A binder for this site on a PemK/MazF family toxin, from a type II toxin-antitoxin system of Atopobiaceae, faces mixed chemistry. Oily side chains lie beside charged groups and exposed loop backbone, and covering the former means taking water away from some of the latter.

The target sequence is: MVNEVAFCAGDVVEFDFSPSVGHEPLGRRPGLVVSSFDFNAATSMALICPITTRDNGFPLHLELPELDGCHGWVVLEQLRCFDLAARNARIVASLDPTGEFMTNVLSVVRSFF

The starting design, a 77-residue minibinder, is: MTREEFRKIAREALEKGNPKDPRFKKLMQEASDGMSESMQKYLKSGGKDPEDREAYRQAGRNMLDLMEILAEFLRKR

The predicted pose of the binder on its target:
Amino acid sequence: MVNEVAFCAGDVVEFDFSPSVGHEPLGRRPGLVVSSFDFNAATSMALICPITTRDNGFPLHLELPELDGCHGWVVLEQLRCFDLAARNARIVASLDPTGEFMTNVLSVVRSFF
Amino acid sequence: MTREEFRKIAREALEKGNPKDPRFKKLMQEASDGMSESMQKYLKSGGKDPEDREAYRQAGRNMLDLMEILAEFLRKR
Repeated sequence: MVNEVAFCAGDVVEFDFSPSVGHEPLGRRPGLVVSSFDFNAATSMALICPITTRDNGFPLHLELPELDGCHGWVVLEQLRCFDLAARNARIVASLDPTGEFMTNVLSVVRSFF
Repeated sequence: MTREEFRKIAREALEKGNPKDPRFKKLMQEASDGMSESMQKYLKSGGKDPEDREAYRQAGRNMLDLMEILAEFLRKR
């Protein structure tokens, strides 16, 4: 039984982000998958932005749209690459990868480069 | 390390393995960790520290290089 499901852009996943490279709380946290399915499948990695429940007004923290069981702000400046399978990640919600919110996220992330 | 040396190492990791090879995945993880860390420092300084700006730009360049090299590798397969 081996067809591991690769993650899609727009998936909200929970996993342990440790070790932190910033001021992140310890433990399992939600994160937004911003890398494409093709990238994720090819590398077994995903580019992830953490989601926080604390709004500090920082311009790179984008409030999630209404989504069952998930609320918060996507922290775009903390974009990192993770092996989600090795960290026992679990999908807890999914946004439309072509929807308005994800289009905005990808536009901002693209500007980092 | 120079940009050309970094790119050579990344290409060698893909040629001797594949995109799931631990050596390539480590490069991806390290580049993205560096990018996140440097961006946070640069933004915390209000975007005013030229050393922080340069560190952020170099980390971004490394990540772009890896993505470009991956794309080249996948096109050849």

All structures and outcomes here are computed predictions, plausible but untested by experiment.

At the start, the binder's second helix lies across target residues E77 to C81, and its preceding loop meets target A41 to S44. Its third helix rests against the target's aromatic F39, F112 and F113. Each variant is built on the best design so far and compared with it.

When the binder takes K to Q at position 25, Y to F at position 56 and M to L at position 67, contact with the target should strengthen. Q25 trades a salt bridge to target D83 for a hydrogen bond to the backbone of target T43. F56 loses a hydrogen bond to target F112 but still leans on it, and L67 gains contact with target F39. The added hydrophobic burial may help, though no swap is tested alone. All three are carried forward.

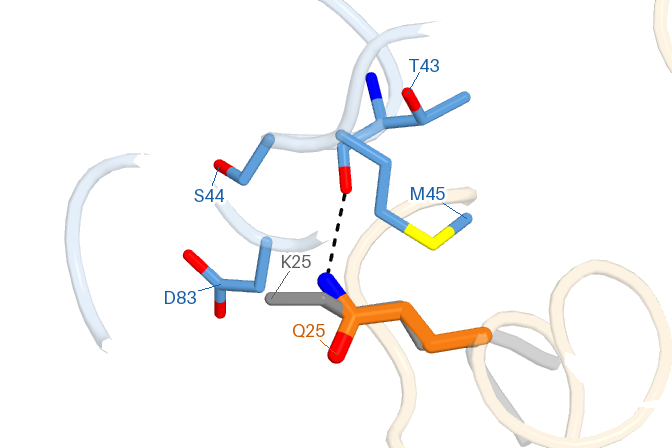
K to Q at position 25 beside target T43, S44, M45 and D83, with the old side chain gray, the new one orange and target residues blue. Throughout, dashed lines are the polar contacts of just the one model drawn; a bond that most other predictions lack is treated as absent in the text.

Combining M to K at position 28, Q to L at 40, L to V at 43 and K to Q at 44 is predicted to strongly disfavor binding. No reliable bound arrangement emerges. Previously, M28 nestled against target F39, M45 and C81, an awkward place for a charge, and Q40 made hydrogen bonds that a leucine side chain cannot supply.

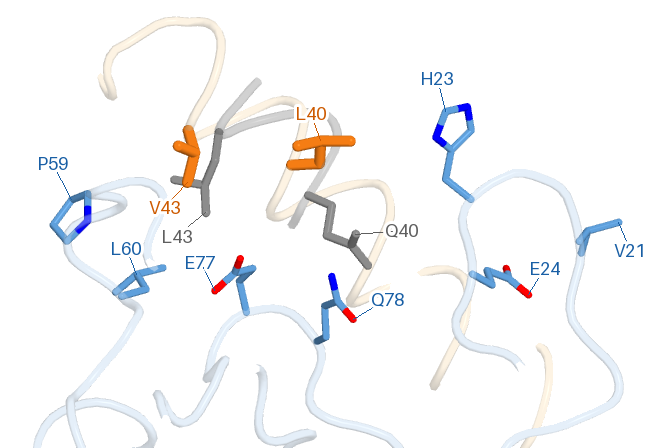
Q to L at position 40 and L to V at 43, near target H23, E24, E77 and Q78.

The variant with S to R at position 32 and L to F at 64 has far lower predicted affinity. It cannot be placed on the target with confidence. The small S32 fits against target R80 and C81, hydrogen bonding to the latter's backbone, so arginine plausibly brings both crowding and charge repulsion.

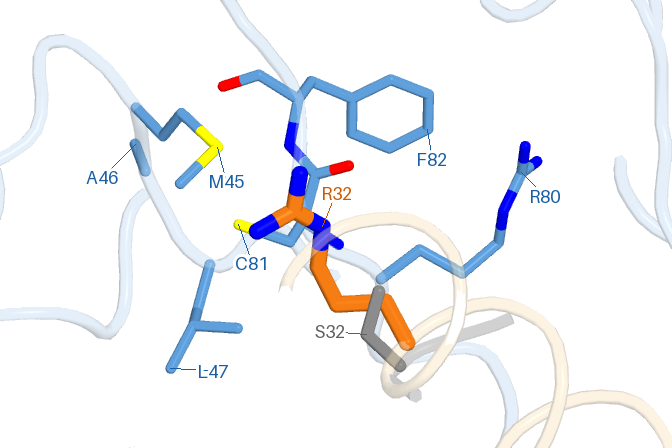
S to R at position 32, overlaid on the earlier pose, near target M45, L47, R80 and C81.

The complex bearing K to R at position 20, D to N at 33 and M to I at 35 is likely much looser. R20 exchanges a hydrogen bond to target A42 for one to target S44. Neutral N33 loses the salt bridge to target R80, and I35 keeps target F113 but loses F112, perhaps because it lacks methionine's reach.

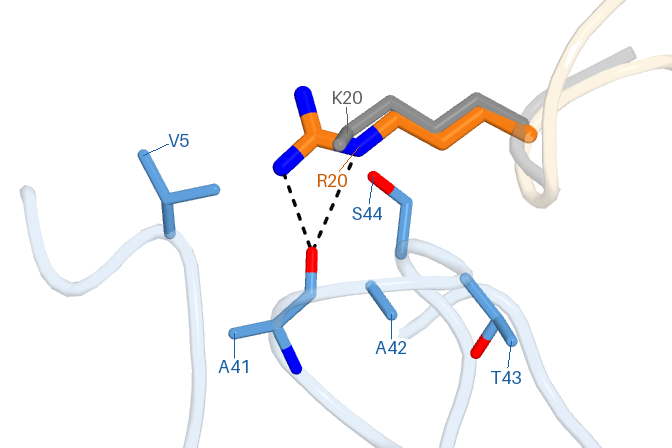
K to R at position 20, near target A41 to S44.

With A to I at position 13 and L to G at 64, binding should strengthen. Position 13, in the first helix, makes no lasting target contact, and position 64 only grazes target F113 before and after, so direct contacts do not explain the gain. Elsewhere, binder S36 gains a hydrogen bond to the target's E77 backbone and binder L67 reaches target F113, suggesting that the helices settle differently. Both swaps are kept.

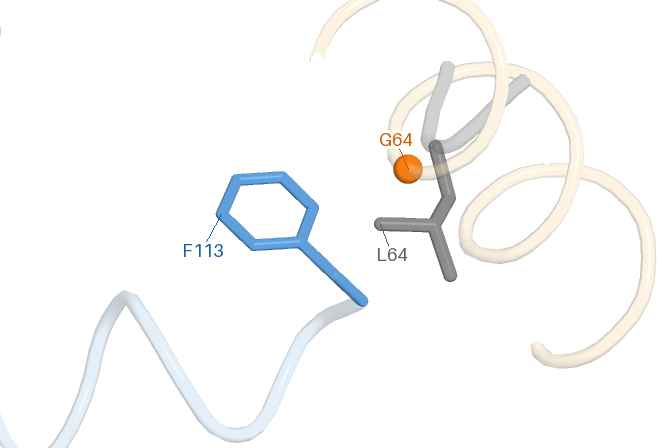
L to G at position 64, beside target F113.

Introducing K to L at position 20, S to T at 36, F to R at 56 and L to F at 67 is expected to heavily disfavor binding. L20 loses the hydrogen bonds to target A41 and A42, T36 moves its bond from target E77 to L79, and R56 leaves target F112. F67 adds contact with target L47, apparently too little to compensate.

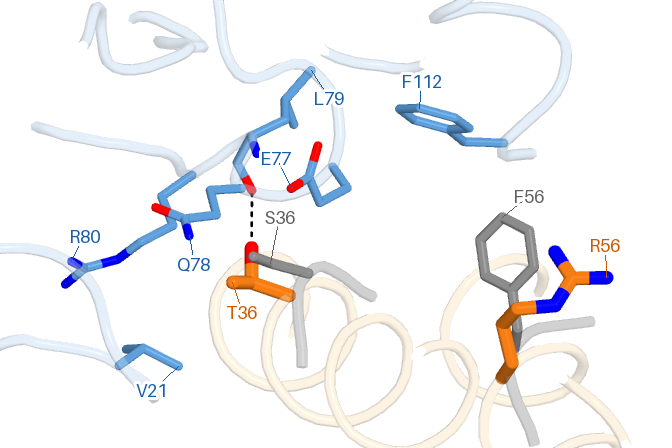
S to T at position 36 and F to R at 56, near target E77 to R80 and F112.

For K to H at position 20, S to D at 36, G to M at 60 and L to W at 74, predicted affinity is far lower. The model finds no dependable complex, leaving the cause uncertain. D36 would put a negative charge near target E77, while M60 and W74 would add bulk near target F112 and A42, respectively.

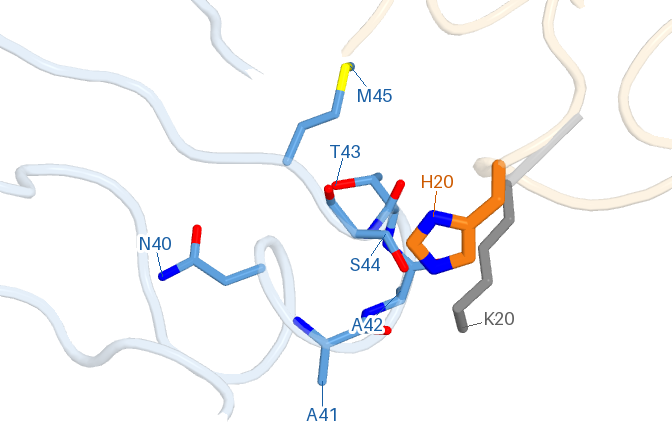
K to H at position 20, overlaid on the earlier pose, near target N40 to M45.

A binder bearing S to A at position 36, M to I at 39 and L to E at 67 likely forms a looser complex. A36 lacks the hydroxyl to bond with target E77, while I39 keeps methionine's partners. E67 abandons target F39 and F113 for a salt bridge with target R110, probably a poor exchange for covering aromatic rings.

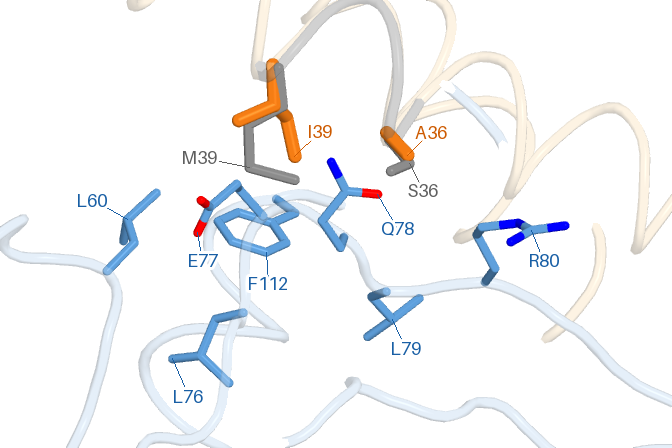
S to A at position 36 and M to I at 39, near target E77, Q78, R80 and F112.

When P to G at position 19, K to Q at 20 and Q to I at 25 are applied, binding should weaken sharply. G19 only brushes target A42 and T43, and may make the binder's loop floppier. Q20 gains a hydrogen bond to target S44 but loses that to A41, and I25 cannot bond to target T43. Together, these changes seem to undo the hold on this stretch.

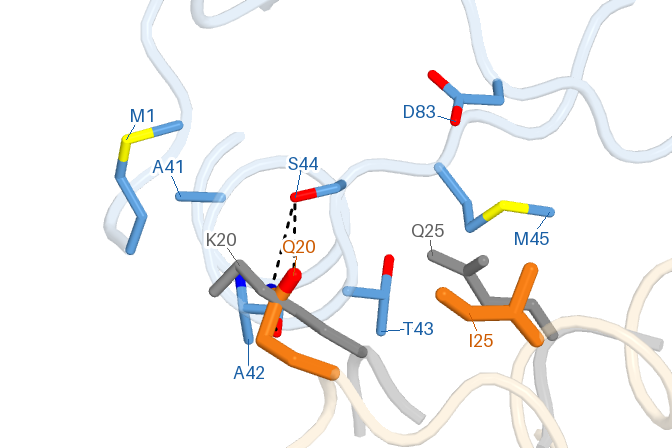
K to Q at position 20 and Q to I at 25, near target A41 to M45 and D83.

Swapping Q to M at position 25, Q to N at 29, Q to E at 40 and L to K at 67 greatly disfavors modelled binding. M25 and N29 gain contacts around target C81, but binder S32 is displaced from it. E40 leaves target Q78, and K67 leaves target F39 and F113. New contacts need not repay those they replace.

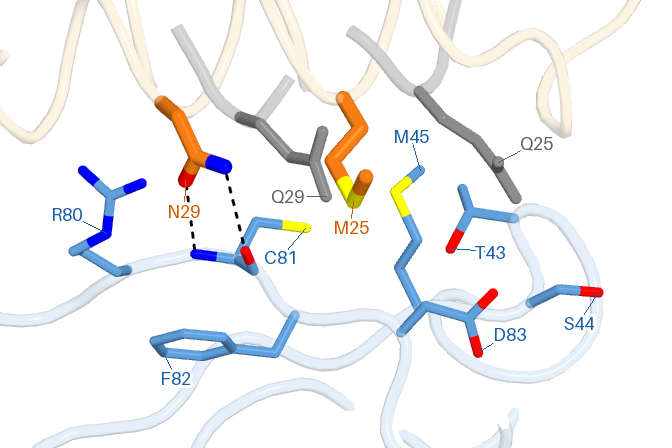
Q to M at position 25 and Q to N at 29, near target M45, R80, C81 and F82.

The variant with D to A at position 33 and R to E at 53 has similar predicted affinity and is not kept. Position 53 stays clear of the target. A33 gives up the salt bridge to target R80, suggesting that this pair adds little, as is common when water competes for the charges.

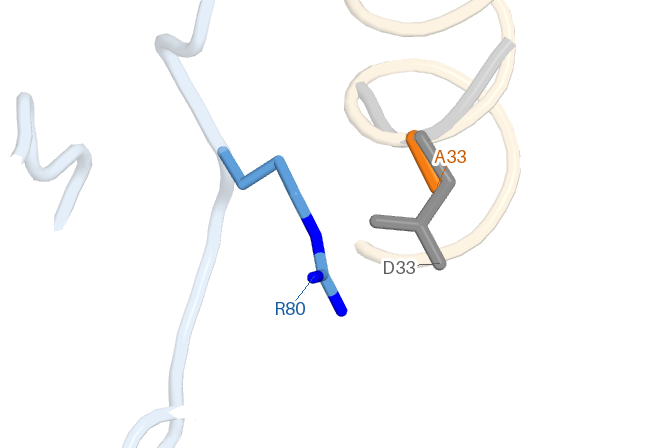
D to A at position 33, beside target R80.

With I to L at position 9 and M to L at 28, the complex is likely about as tight as before. Position 9 lies outside the interface. L28 stays on target F39 and trades target C81 for T43, so either hydrophobic side chain seems to serve. The best design so far is unchanged.

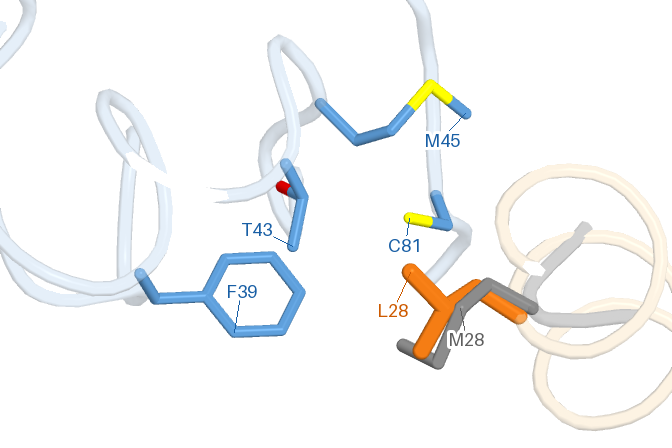
M to L at position 28, near target F39, T43, M45 and C81.

When M to L at position 28 comes with E to D at 37, S to T at 38 and M to L at 39, binding should strengthen. L28 repeats the contacts it made in the neutral variant just above, which points toward the other swaps. D37 forms a new salt bridge with target R80, T38 makes no lasting contact, and L39 retains target E77 and F112. The bridge or leucine's lower flexibility could contribute. All four swaps are carried forward.

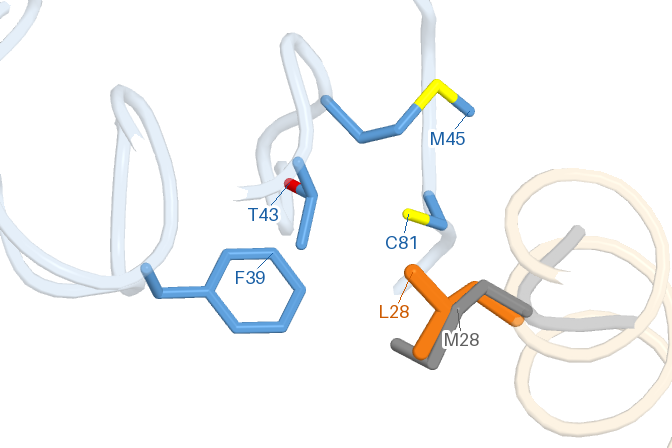
M to L at position 28, with target F39, T43, M45 and C81.

Together, F to L at position 24, L to R at 28 and G to A at 64 are predicted to strongly disfavor binding. No trustworthy pose results. Positions 24 and 64 only skimmed the target, whereas R28 would bring a charge against target F39. This echoes the lysine tried there, although neither swap is isolated.

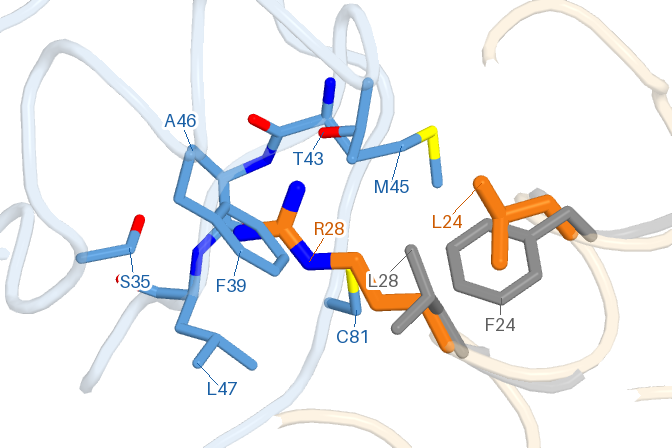
L to R at position 28 and F to L at 24, overlaid on the earlier pose, near target F39, T43, M45 and C81.

Expected affinity is similar for F to Y at position 24 with Q to R at 25, and neither is kept. Y24 still just grazes target T43. R25 replaces the hydrogen bond to that residue with a salt bridge to target D83, apparently an even trade.

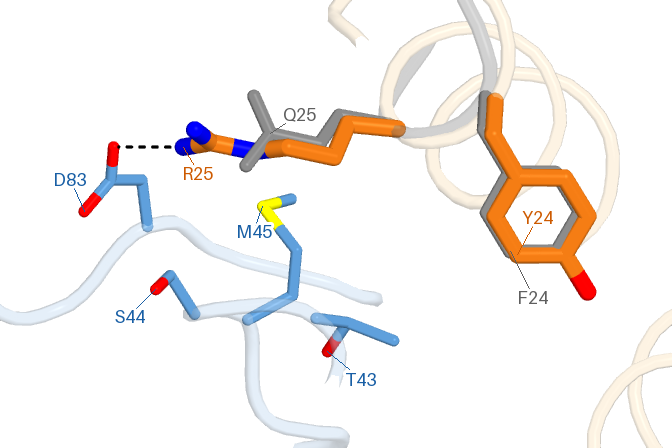
Q to R at position 25 and F to Y at 24, near target T43, S44, M45 and D83.

The complex bearing Q to R at position 25, D to L at 33 and L to F at 70 is likely no tighter or looser. R25 bonds to target T43, S44 and D83, while L33 touches target R80 without a salt bridge. F70 reaches target A42 as binder L74 loses it. Gains and losses appear to cancel, and the variant is set aside.

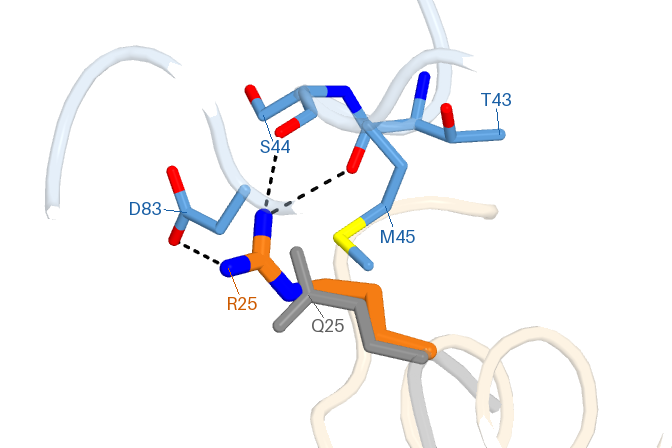
Q to R at position 25, near target T43, S44, M45 and D83.

With Q to N at position 25, S to T at 32 and L to K at 67, binding should weaken. The shorter N25 misses the backbone of target T43, and the branched T32 loses its hydrogen bond to target C81. K67 withdraws from target F39 and scarcely meets F113, again suggesting that charge suits this aromatic patch poorly.

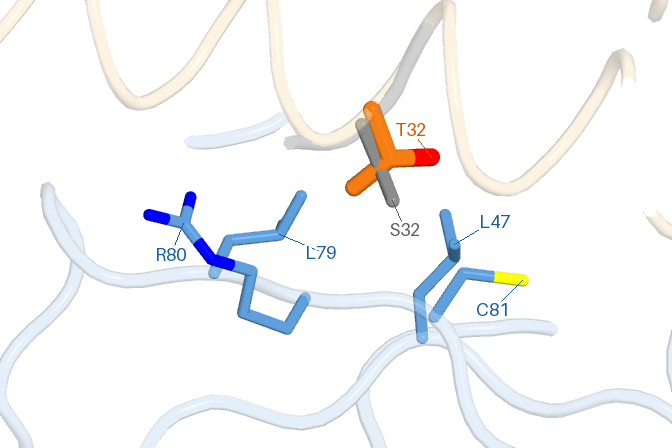
S to T at position 32, near target L47, L79, R80 and C81.

The variant with K to A at position 16, Q to R at 25 and Q to V at 29 has similar computed affinity and is not kept. Position 16 is off the interface. R25 adds the bridge to target D83 while V29 recedes from target M45, so the effects are presumably small or offsetting.

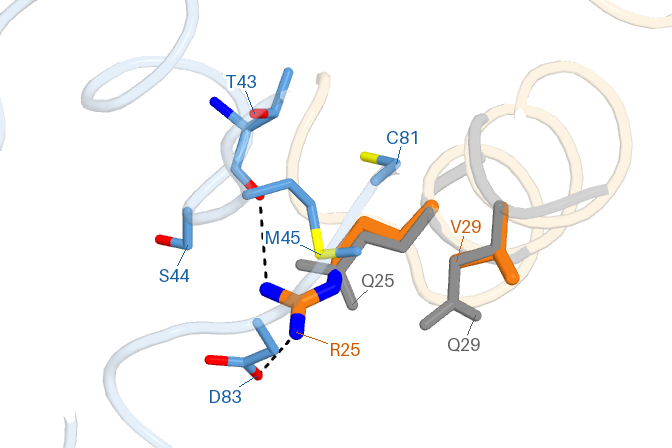
Q to R at position 25 and Q to V at 29, near target T43, M45, C81 and D83.

The best design overall carries I13, Q25, L28, D37, T38, L39, F56, G64 and L67. It has a confidently modelled interface and is predicted to bind far better than the start.

Its sequence is: MTREEFRKIAREILEKGNPKDPRFQKLLQEASDGMSDTLQKYLKSGGKDPEDREAFRQAGRNMGDLLEILAEFLRKR

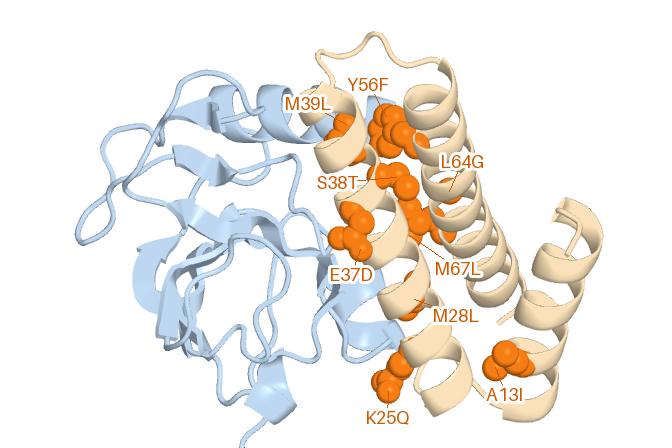
The final complex, with the target pale blue, the binder pale orange and side chains that differ from the start as orange spheres.

The predictions favor hydrophobic side chains at binder positions 28, 67 and 70 over target F39, and at 35, 39, 56 and 63 over target F112 and F113. Around these, they favor hydrogen bonds to the target's backbone: binder K20 to target A41 and A42, and small serines at binder positions 32 and 36 to target C81 and E77. Binder position 25 accepts glutamine or arginine. An aspartate at binder position 37 pairs with target R80, while the one at 33 appears dispensable, and glycine suits position 64. Because the swaps come in groups, the warnings are inferences: avoid charge at binder positions 28, 56 and 67, extra bulk at 32 and 36, and loss of the backbone bonds made by position 20.